# Side-chain changes in a minibinder against OmpR

The target is the transcriptional regulatory protein OmpR from Faecalicoccus.

Target sequence: MSKTMDNKINLLGNFCMENHISMTELQKLVKDREEKRTSSNEDHFENFKAFENKTIRSGDIKIDFEKKLAYKDKKLLNVHEHEFLILQMLVANQKEVISDIELLDLLRMYHHEVTRESLIVYASRISKMVGTSPIEEKYIRRMQKRGYYWSFSVTKK

Starting binder sequence: SKKELRKMLRYFENLINELEKHAKEGKTSFRFLKSFMSFVIARIEDFLISLKKQGLKKSKEAKKAKKLYKRIQKLYLKVYKKRRKQ

Predicted structure:
């Protein structure tokens, strides 16, 4: 459902760019054609679970969620289970801030009881492993006092 | 051509200006704002990658595109924060 809306926006966005249509005009077009579907809250954990058994790409990062493997530029990353869970949560919710509390809850759900201080160390390590995107920006960014997010666009294979 | 690159940059900037207005006004749904911001972010990423492939990584156009990219990423995070308070 949210992917269908994203597809509609992508199609309309491309049309607008080719025809120099403003966002105000685009918003009217989308609203006029949208059914009376109400927006539902997205659940970060539901997105996390929806990526199981999939392969995704983001820049030079490839992640195989079925095999629990992550690659940077075709080189396998030495990612521990708790780091892979963090990576999956961030990538599944690309560009959205995932709070420290949400990540701690995720890790606890998967039997990793860790301190917030340890979480910071784990997030830093995975951030260094994935490094920077093809546009030379860090993949994993910290939003001070709020959490972490995956900054580059994600595509499915 | 550089003329078409600058035209695209003006279009990105105009889209970001409109997105900032709609985010401030609060009358546009979170789902629409998020989807359209994600679309614009991805288009700027593609634009920057294309400039790098053309050997224009250090051009004035690439520098402006990076500024626009950071600007809309900041807006995206603000919109997400505002959503959590609703």
């Amino acid at each position: 459902m949210s992917k269908t809306m994203d597809n509609k926006i992508n199609l309309l966005g491309n049309f607008c760019m080719e025809n120099h249509i403003s966002m105000t005009e685009l918003q009217k077009l989308v609203k006029d054609r949208e059914e009376k579907r109400t927006s539902s809250n997205e659940d970060h954990f539901e997105n996390f679970k929806a990526f199981e058994n999939k392969t995704i790409r983001s820049g030079d990062i490839k992640i195989d969620f079925e095999k629990k493997l992550a690659y940077k530029d075709k080189k396998l990353l030495n990612v521990h289970e708790h780091e892979f869970l963090i990576l999956q949560m961030l990538v599944a919710n690309q560009k959205e801030v995932i709070s420290d509390i949400e990540l701690l809850d995720l890790l606890r759900m998967y039997h990793h009881e860790v301190t917030r201080e340890s979480l910071i160390v784990y997030a830093s390590r995975i951030s260094k492993m994935v490094g920077t995107s093809p546009i030379e920006e860090k993949y994993i960014r910290r939003m001070q006092k709020r959490g972490y997010y995956w900054s580059f666009s994600v595509t499915k294979k | 051509s550089k003329k078409e690159l600058r035209k695209m940059l003006r279009y990105f900037e105009n889209l970001i200006n409109e997105l900032e207005k709609h985010a401030k006004e609060g009358k546009t749904s979170f789902r629409f704002l998020k989807s359209f911001m994600s679309f614009v972010i991805a288009r700027i990423e593609d634009f920057l990658i294309s400039l790098k492939k053309q050997g224009l990584k250090k051009s004035k156009e690439a520098k402006k595109a990076k500024k626009l990219y950071k600007r809309i990423q900041k807006l995206y995070l603000k919109v997400y924060k505002k959503r959590r308070k609703q």

All structures and binding outcomes described here come from computation rather than experiment.

## The binder helices and the surfaces around target M23 and K95

The first variant carries F39M/Y69F, in binder helices 2 and 3; the original contacts are unknown because the starting binder cannot be placed reliably. The pair is disfavored by the calculation. Its placement is also uncertain, leaving no structural explanation.

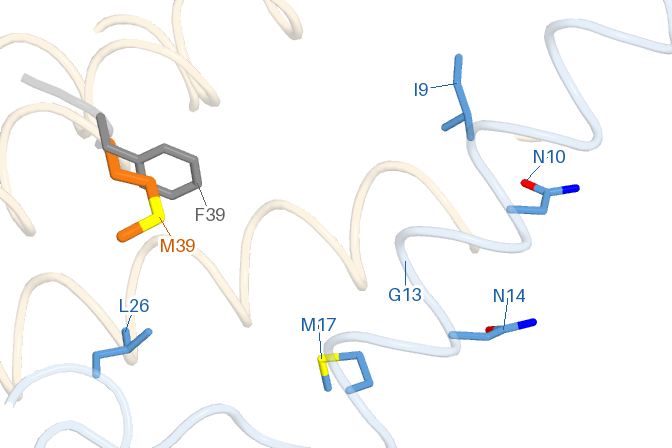
Binder F39M near target I9, G13 and M17, with the old side chain gray, the new one orange and target residues blue. These views use one predicted model apiece and draw its polar contacts as dashes; the text goes by what most predictions agree on, which may be fewer bonds.

Y80H, again made in the starting sequence, replaces a helix 3 tyrosine whose partners are unknown. It is predicted to boost binding and gives the new parent sequence. H80 rests against target E96 and hydrogen bonds to it, which may help the binder settle into a defined position.

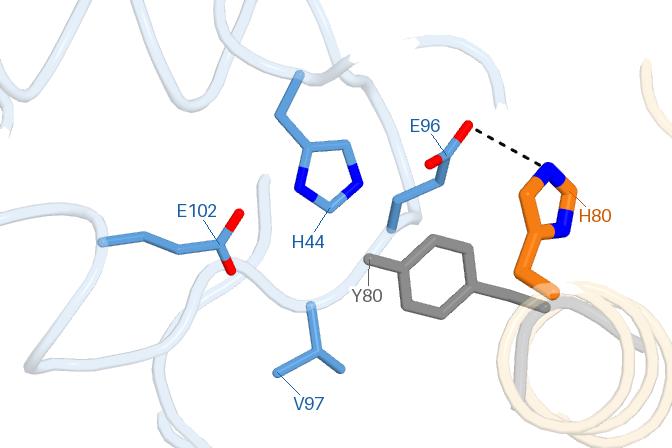
Binder Y80H with target H44, E96, V97 and E102.

E18K reverses the charge of a helix 1 residue that touches target S22 and M23 and hydrogen bonds to the M23 backbone. Predicted binding hardly changes, and the parent sequence stands. K18 has no lasting partner, but the binder shifts and its F32 meets target V30, possibly compensating.

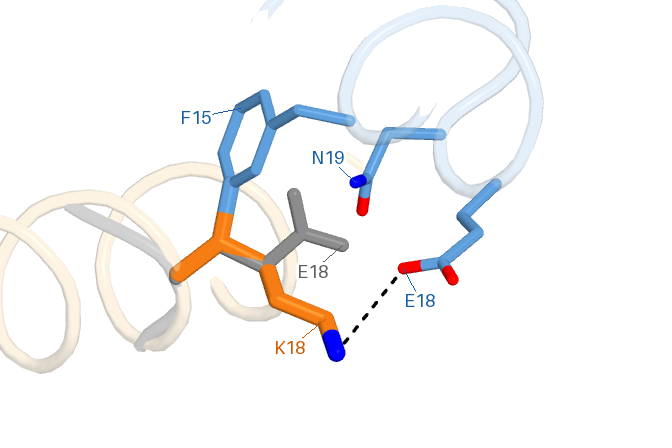
Binder E18K near target F15, E18 and N19, with the old binder superposed on the new pose.

L19E/I41V/E45R alters binder L19, which touches target M23, and I41, which touches target K95. It also replaces E45, which forms a salt bridge to K95, lies against target F152 and hydrogen bonds to target S153. The modelled interaction gets much weaker, and the variant is discarded. No reliable placement remains. Arginine facing a lysine and glutamate at a hydrophobic contact are both plausible causes, though neither is isolated.

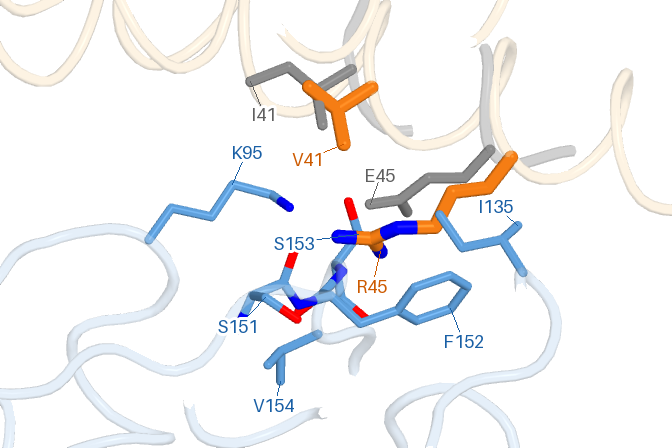
Binder E45R and I41V, superposed on the earlier pose, with target K95, F152 and S153.

F30Y adds a hydroxyl to a helix 2 ring with no consistent partner. The mutation is predicted to be harmless but is not retained. Y30 reaches target E42, a gain perhaps offset by hydrogen bonds lost elsewhere.

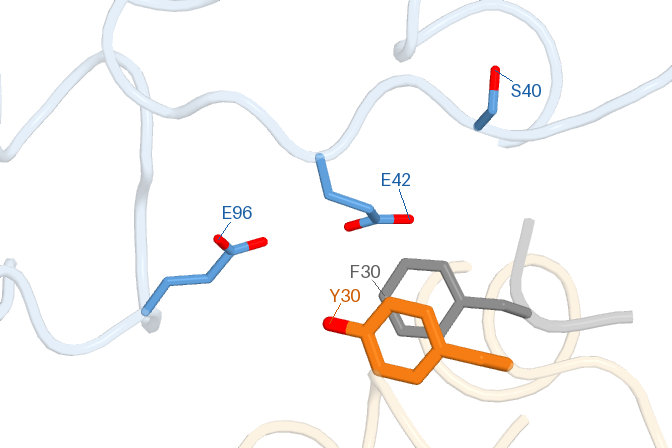
Binder F30Y beside target S40, E42 and E96.

F39L shrinks a side chain lying across target I9, N10, G13, N14 and M17. The calculation shows no real preference, so F39 stays. Leucine keeps these contacts except N14, suggesting that the patch does not require an aromatic ring.

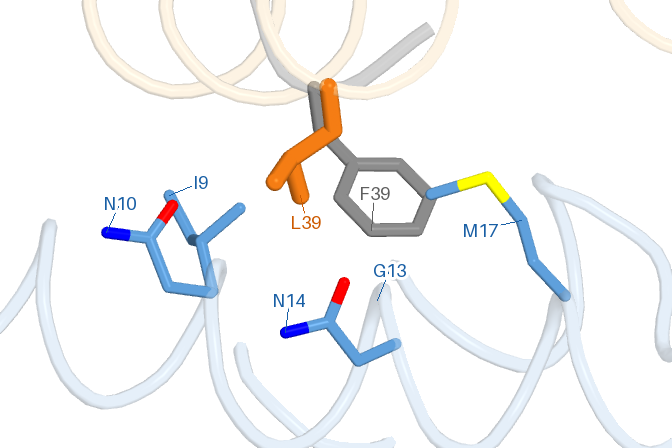
Binder F39L against target I9, N10, G13, N14 and M17.

In L19M/Q73K, the original leucine touches target M23 and the glutamine hydrogen bonds to the backbone of target S151. This variant is predicted to bind about as well as the parent sequence, which is kept. Both contacts survive, and K73 adds a salt bridge to target E137. Exposed ion pairs often contribute little, which may apply here.

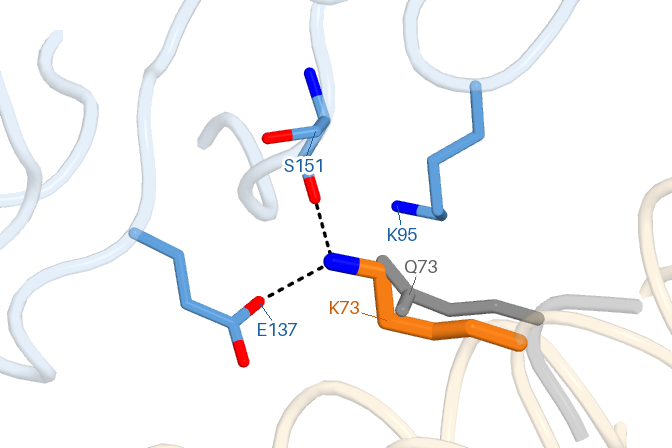
Binder Q73K with target K95, E137 and S151.

R31K replaces a helix 2 arginine hydrogen bonded to target S2. The modelled interaction is essentially unchanged, and arginine is retained. K31 only grazes target E35, so the S2 bonds appear dispensable in this pose.

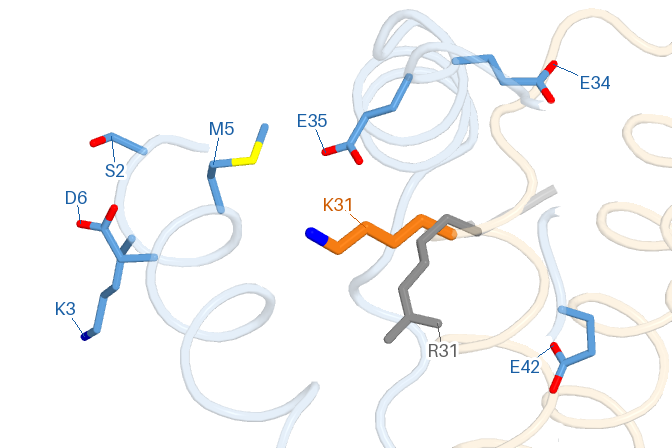
Binder R31K with target S2, D6, E34 and E35.

E45D/K52R shortens the glutamate that engages target K95, F152 and S153, and replaces a lysine that bonds to the target P134 backbone and pairs with target E136. Although both charges are conserved, the variant is predicted to bind far worse and is dropped. It can no longer be positioned with confidence. Side-chain reach and geometry probably matter here, but either mutation could be responsible.

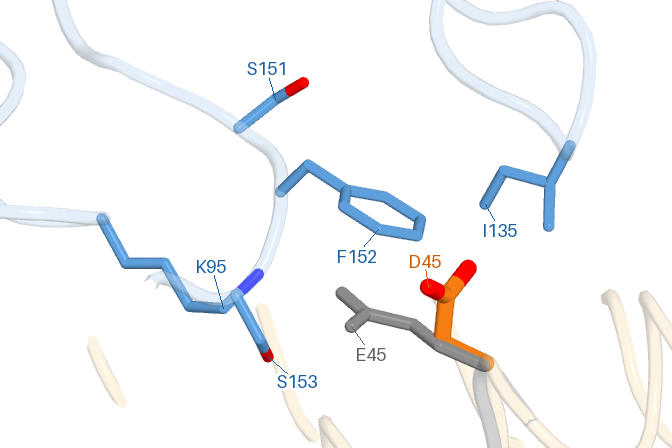
Binder E45D, superposed on the earlier pose, with target K95, F152 and S153.

## Helix 2 between target L26 and E96

L19F/S35E changes the leucine against target M23 and a serine that hydrogen bonds to target D6 and touches target I9. The calculation favors the pair, and both mutations are carried forward. The binder repositions: its E35 forms a salt bridge with target R33, its F39 meets target I21 and L26, and F19 has no stable partner. The new arrangement may explain the gain, which cannot be assigned to one mutation.

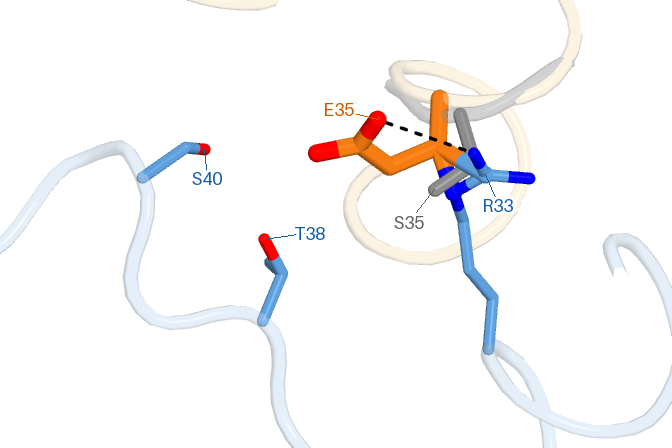
Binder S35E near target R33, T38 and S40, with the old binder superposed on the new pose.

F39N/K81Y replaces the ring on target I21 and L26 and a helix 3 lysine against target R146. Its predicted effect is negligible, and neither mutation is kept. In a shifted pose, N39 disengages while Y81 maintains the R146 contact. Hydrophobic packing at position 39 may be optional, unless the tyrosine masks its loss.

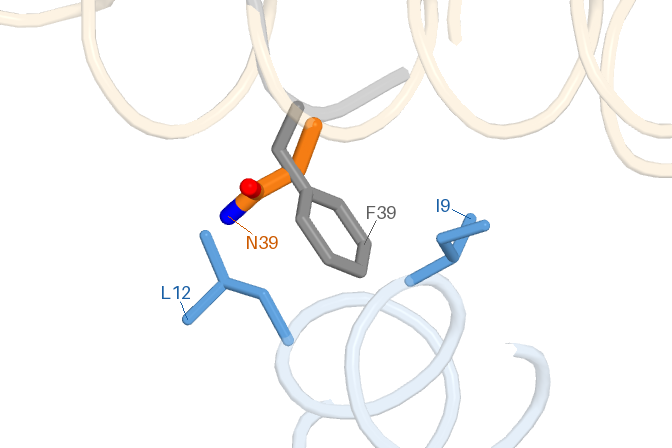
Binder F39N near target I9 and L12, with the old binder superposed on the new pose.

S38K/R43Q/H80Y changes an unengaged serine, an arginine touching target I21 and the histidine on target E96. Together the mutations are predicted to boost binding greatly, and all enter the parent sequence. The binder moves again, with K38 lying along target K95 and forming a salt bridge to E96. Y80 now contacts target V97 and M143, while Q43 has no regular partner.

Plausibly, lysine satisfies the acidic residue while tyrosine covers a more hydrophobic strand surface, although their contributions are not separated. Since the calculation earlier preferred histidine, the choice at position 80 may depend on the surrounding sequence and pose.

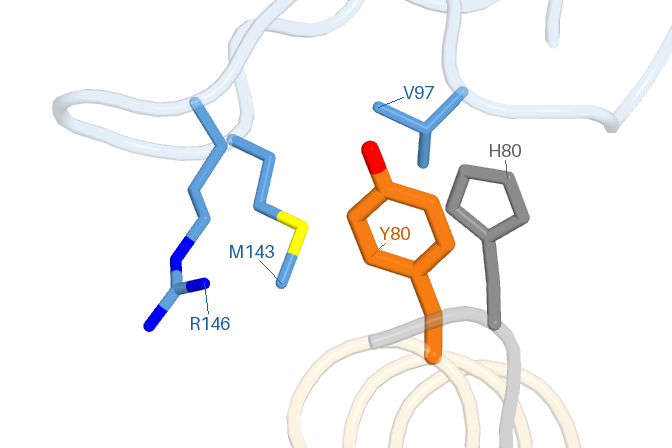
Binder H80Y near target V97, M143 and R146, with the old binder superposed on the new pose.

R31K/F32L alters an arginine now bonded to the backbone of target E34 and a ring resting on target L26 and V30. The modelled interaction gets weaker, so the parent sequence is unchanged. As the pose shifts, K31 scarcely reaches E34 and L32 keeps only V30. Reduced hydrophobic coverage is a reasonable explanation, but R31K, neutral earlier, may also matter in this arrangement.

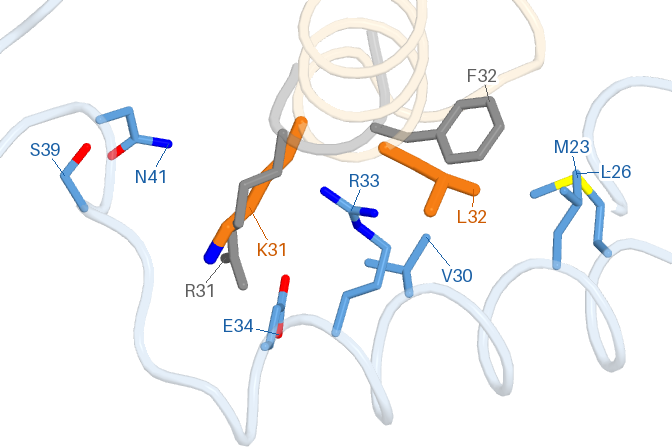
Binder F32L and R31K with target L26, V30 and E34.

F36M/D46N changes two helix 2 residues without persistent target contacts. The pair is predicted to be harmful and is set aside. Neither replacement engages the target, and although the binder shifts, the contacts do not clearly explain the result.

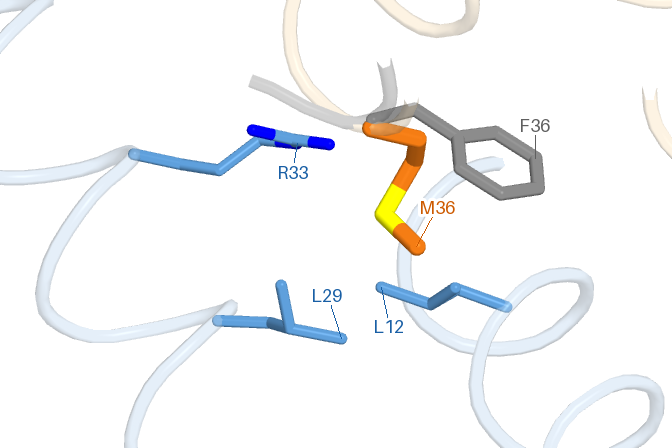
Binder F36M near target L12, L29 and R33.

K34F/F39I replaces a lysine that pairs with target E96 and hydrogen bonds to target S39, along with binder F39, now without a stable partner. The calculation strongly disfavors this variant, which is not pursued. In an altered pose, F34 still touches E96 and I39 meets target F15. Phenylalanine can supply neither the salt bridge nor the hydrogen bond, a likely cost, though F39I may contribute.

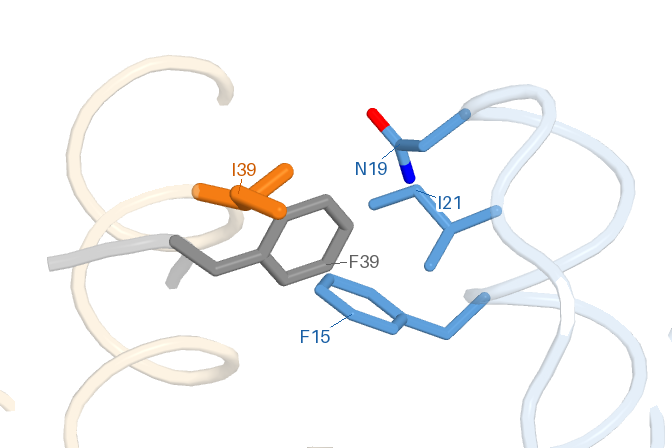
Binder F39I with target F15, N19 and I21.

## The binder's outer helices and position 31

K81F/R83W places aromatic residues near the end of helix 3, where K81 touches target M143 and R83 only brushes target S39. The variant is predicted to bind better and becomes the parent sequence. With a shift in pose, F81 lies across target V97, M143 and R146, W83 rests on S39, and binder Y76 bonds to the backbone of target K95. Broad rings probably cover these surfaces better than flexible charged chains, although neither mutation is tested alone.

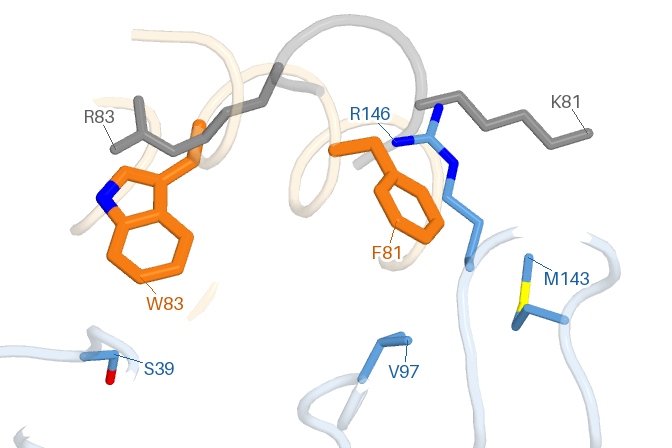
Binder K81F and R83W with target S39, V97, M143 and R146.

L5H/R31K changes a helix 1 leucine with no sustained target contact and the arginine lying against target E34. It is predicted to diminish binding and is not adopted. Neither new residue holds a target contact. Losing the E34 contact may matter in this pose, or histidine may disturb the binder's own helix packing.

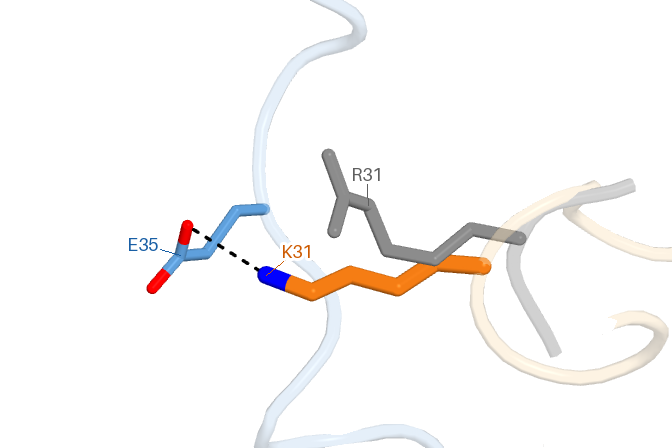
Binder R31K near target E35, with the old binder superposed on the new pose.

## The interface as a whole

The best design is the K81F/R83W variant, predicted to bind far better than the starting binder and modelled with a confident interface. It differs from the start by L19F/S35E/S38K/R43Q/K81F/R83W, position 80 having returned to tyrosine.

Final binder sequence: SKKELRKMLRYFENLINEFEKHAKEGKTSFRFLKEFMKFVIAQIEDFLISLKKQGLKKSKEAKKAKKLYKRIQKLYLKVYFKWRKQ

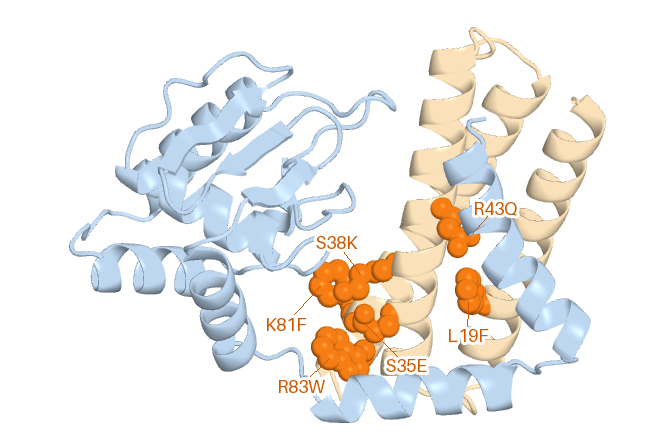
The final complex, with the target pale blue, the binder pale orange and side chains that differ from the start as orange spheres.

The predictions favor complementary charges around target K95 and E96. Binder E45 pairs with K95 and hydrogen bonds to target S153, while binder K34 and K38 pair with E96. Nearby, binder K52 bonds to the target P134 backbone, and lysines 57, 66 and 70 meet target E136 and E137. Binder E35 ends close to the like-charged target E96, so its value in the final pose is uncertain.

They also favor large aromatic side chains on two hydrophobic surfaces: binder F32 on target M23, L26 and V30, supported by binder F19 and F36, and binder Y80 and F81 around target V97 and M143. Binder positions 18, 30, 39 and 73 appear more permissive, at least in some poses.

The calculations disfavor variants that reverse or shorten binder E45, remove the charge of K34, or replace the rings of F32 or F36. Each of these changes is accompanied by another mutation, so the advice to avoid them remains an inference.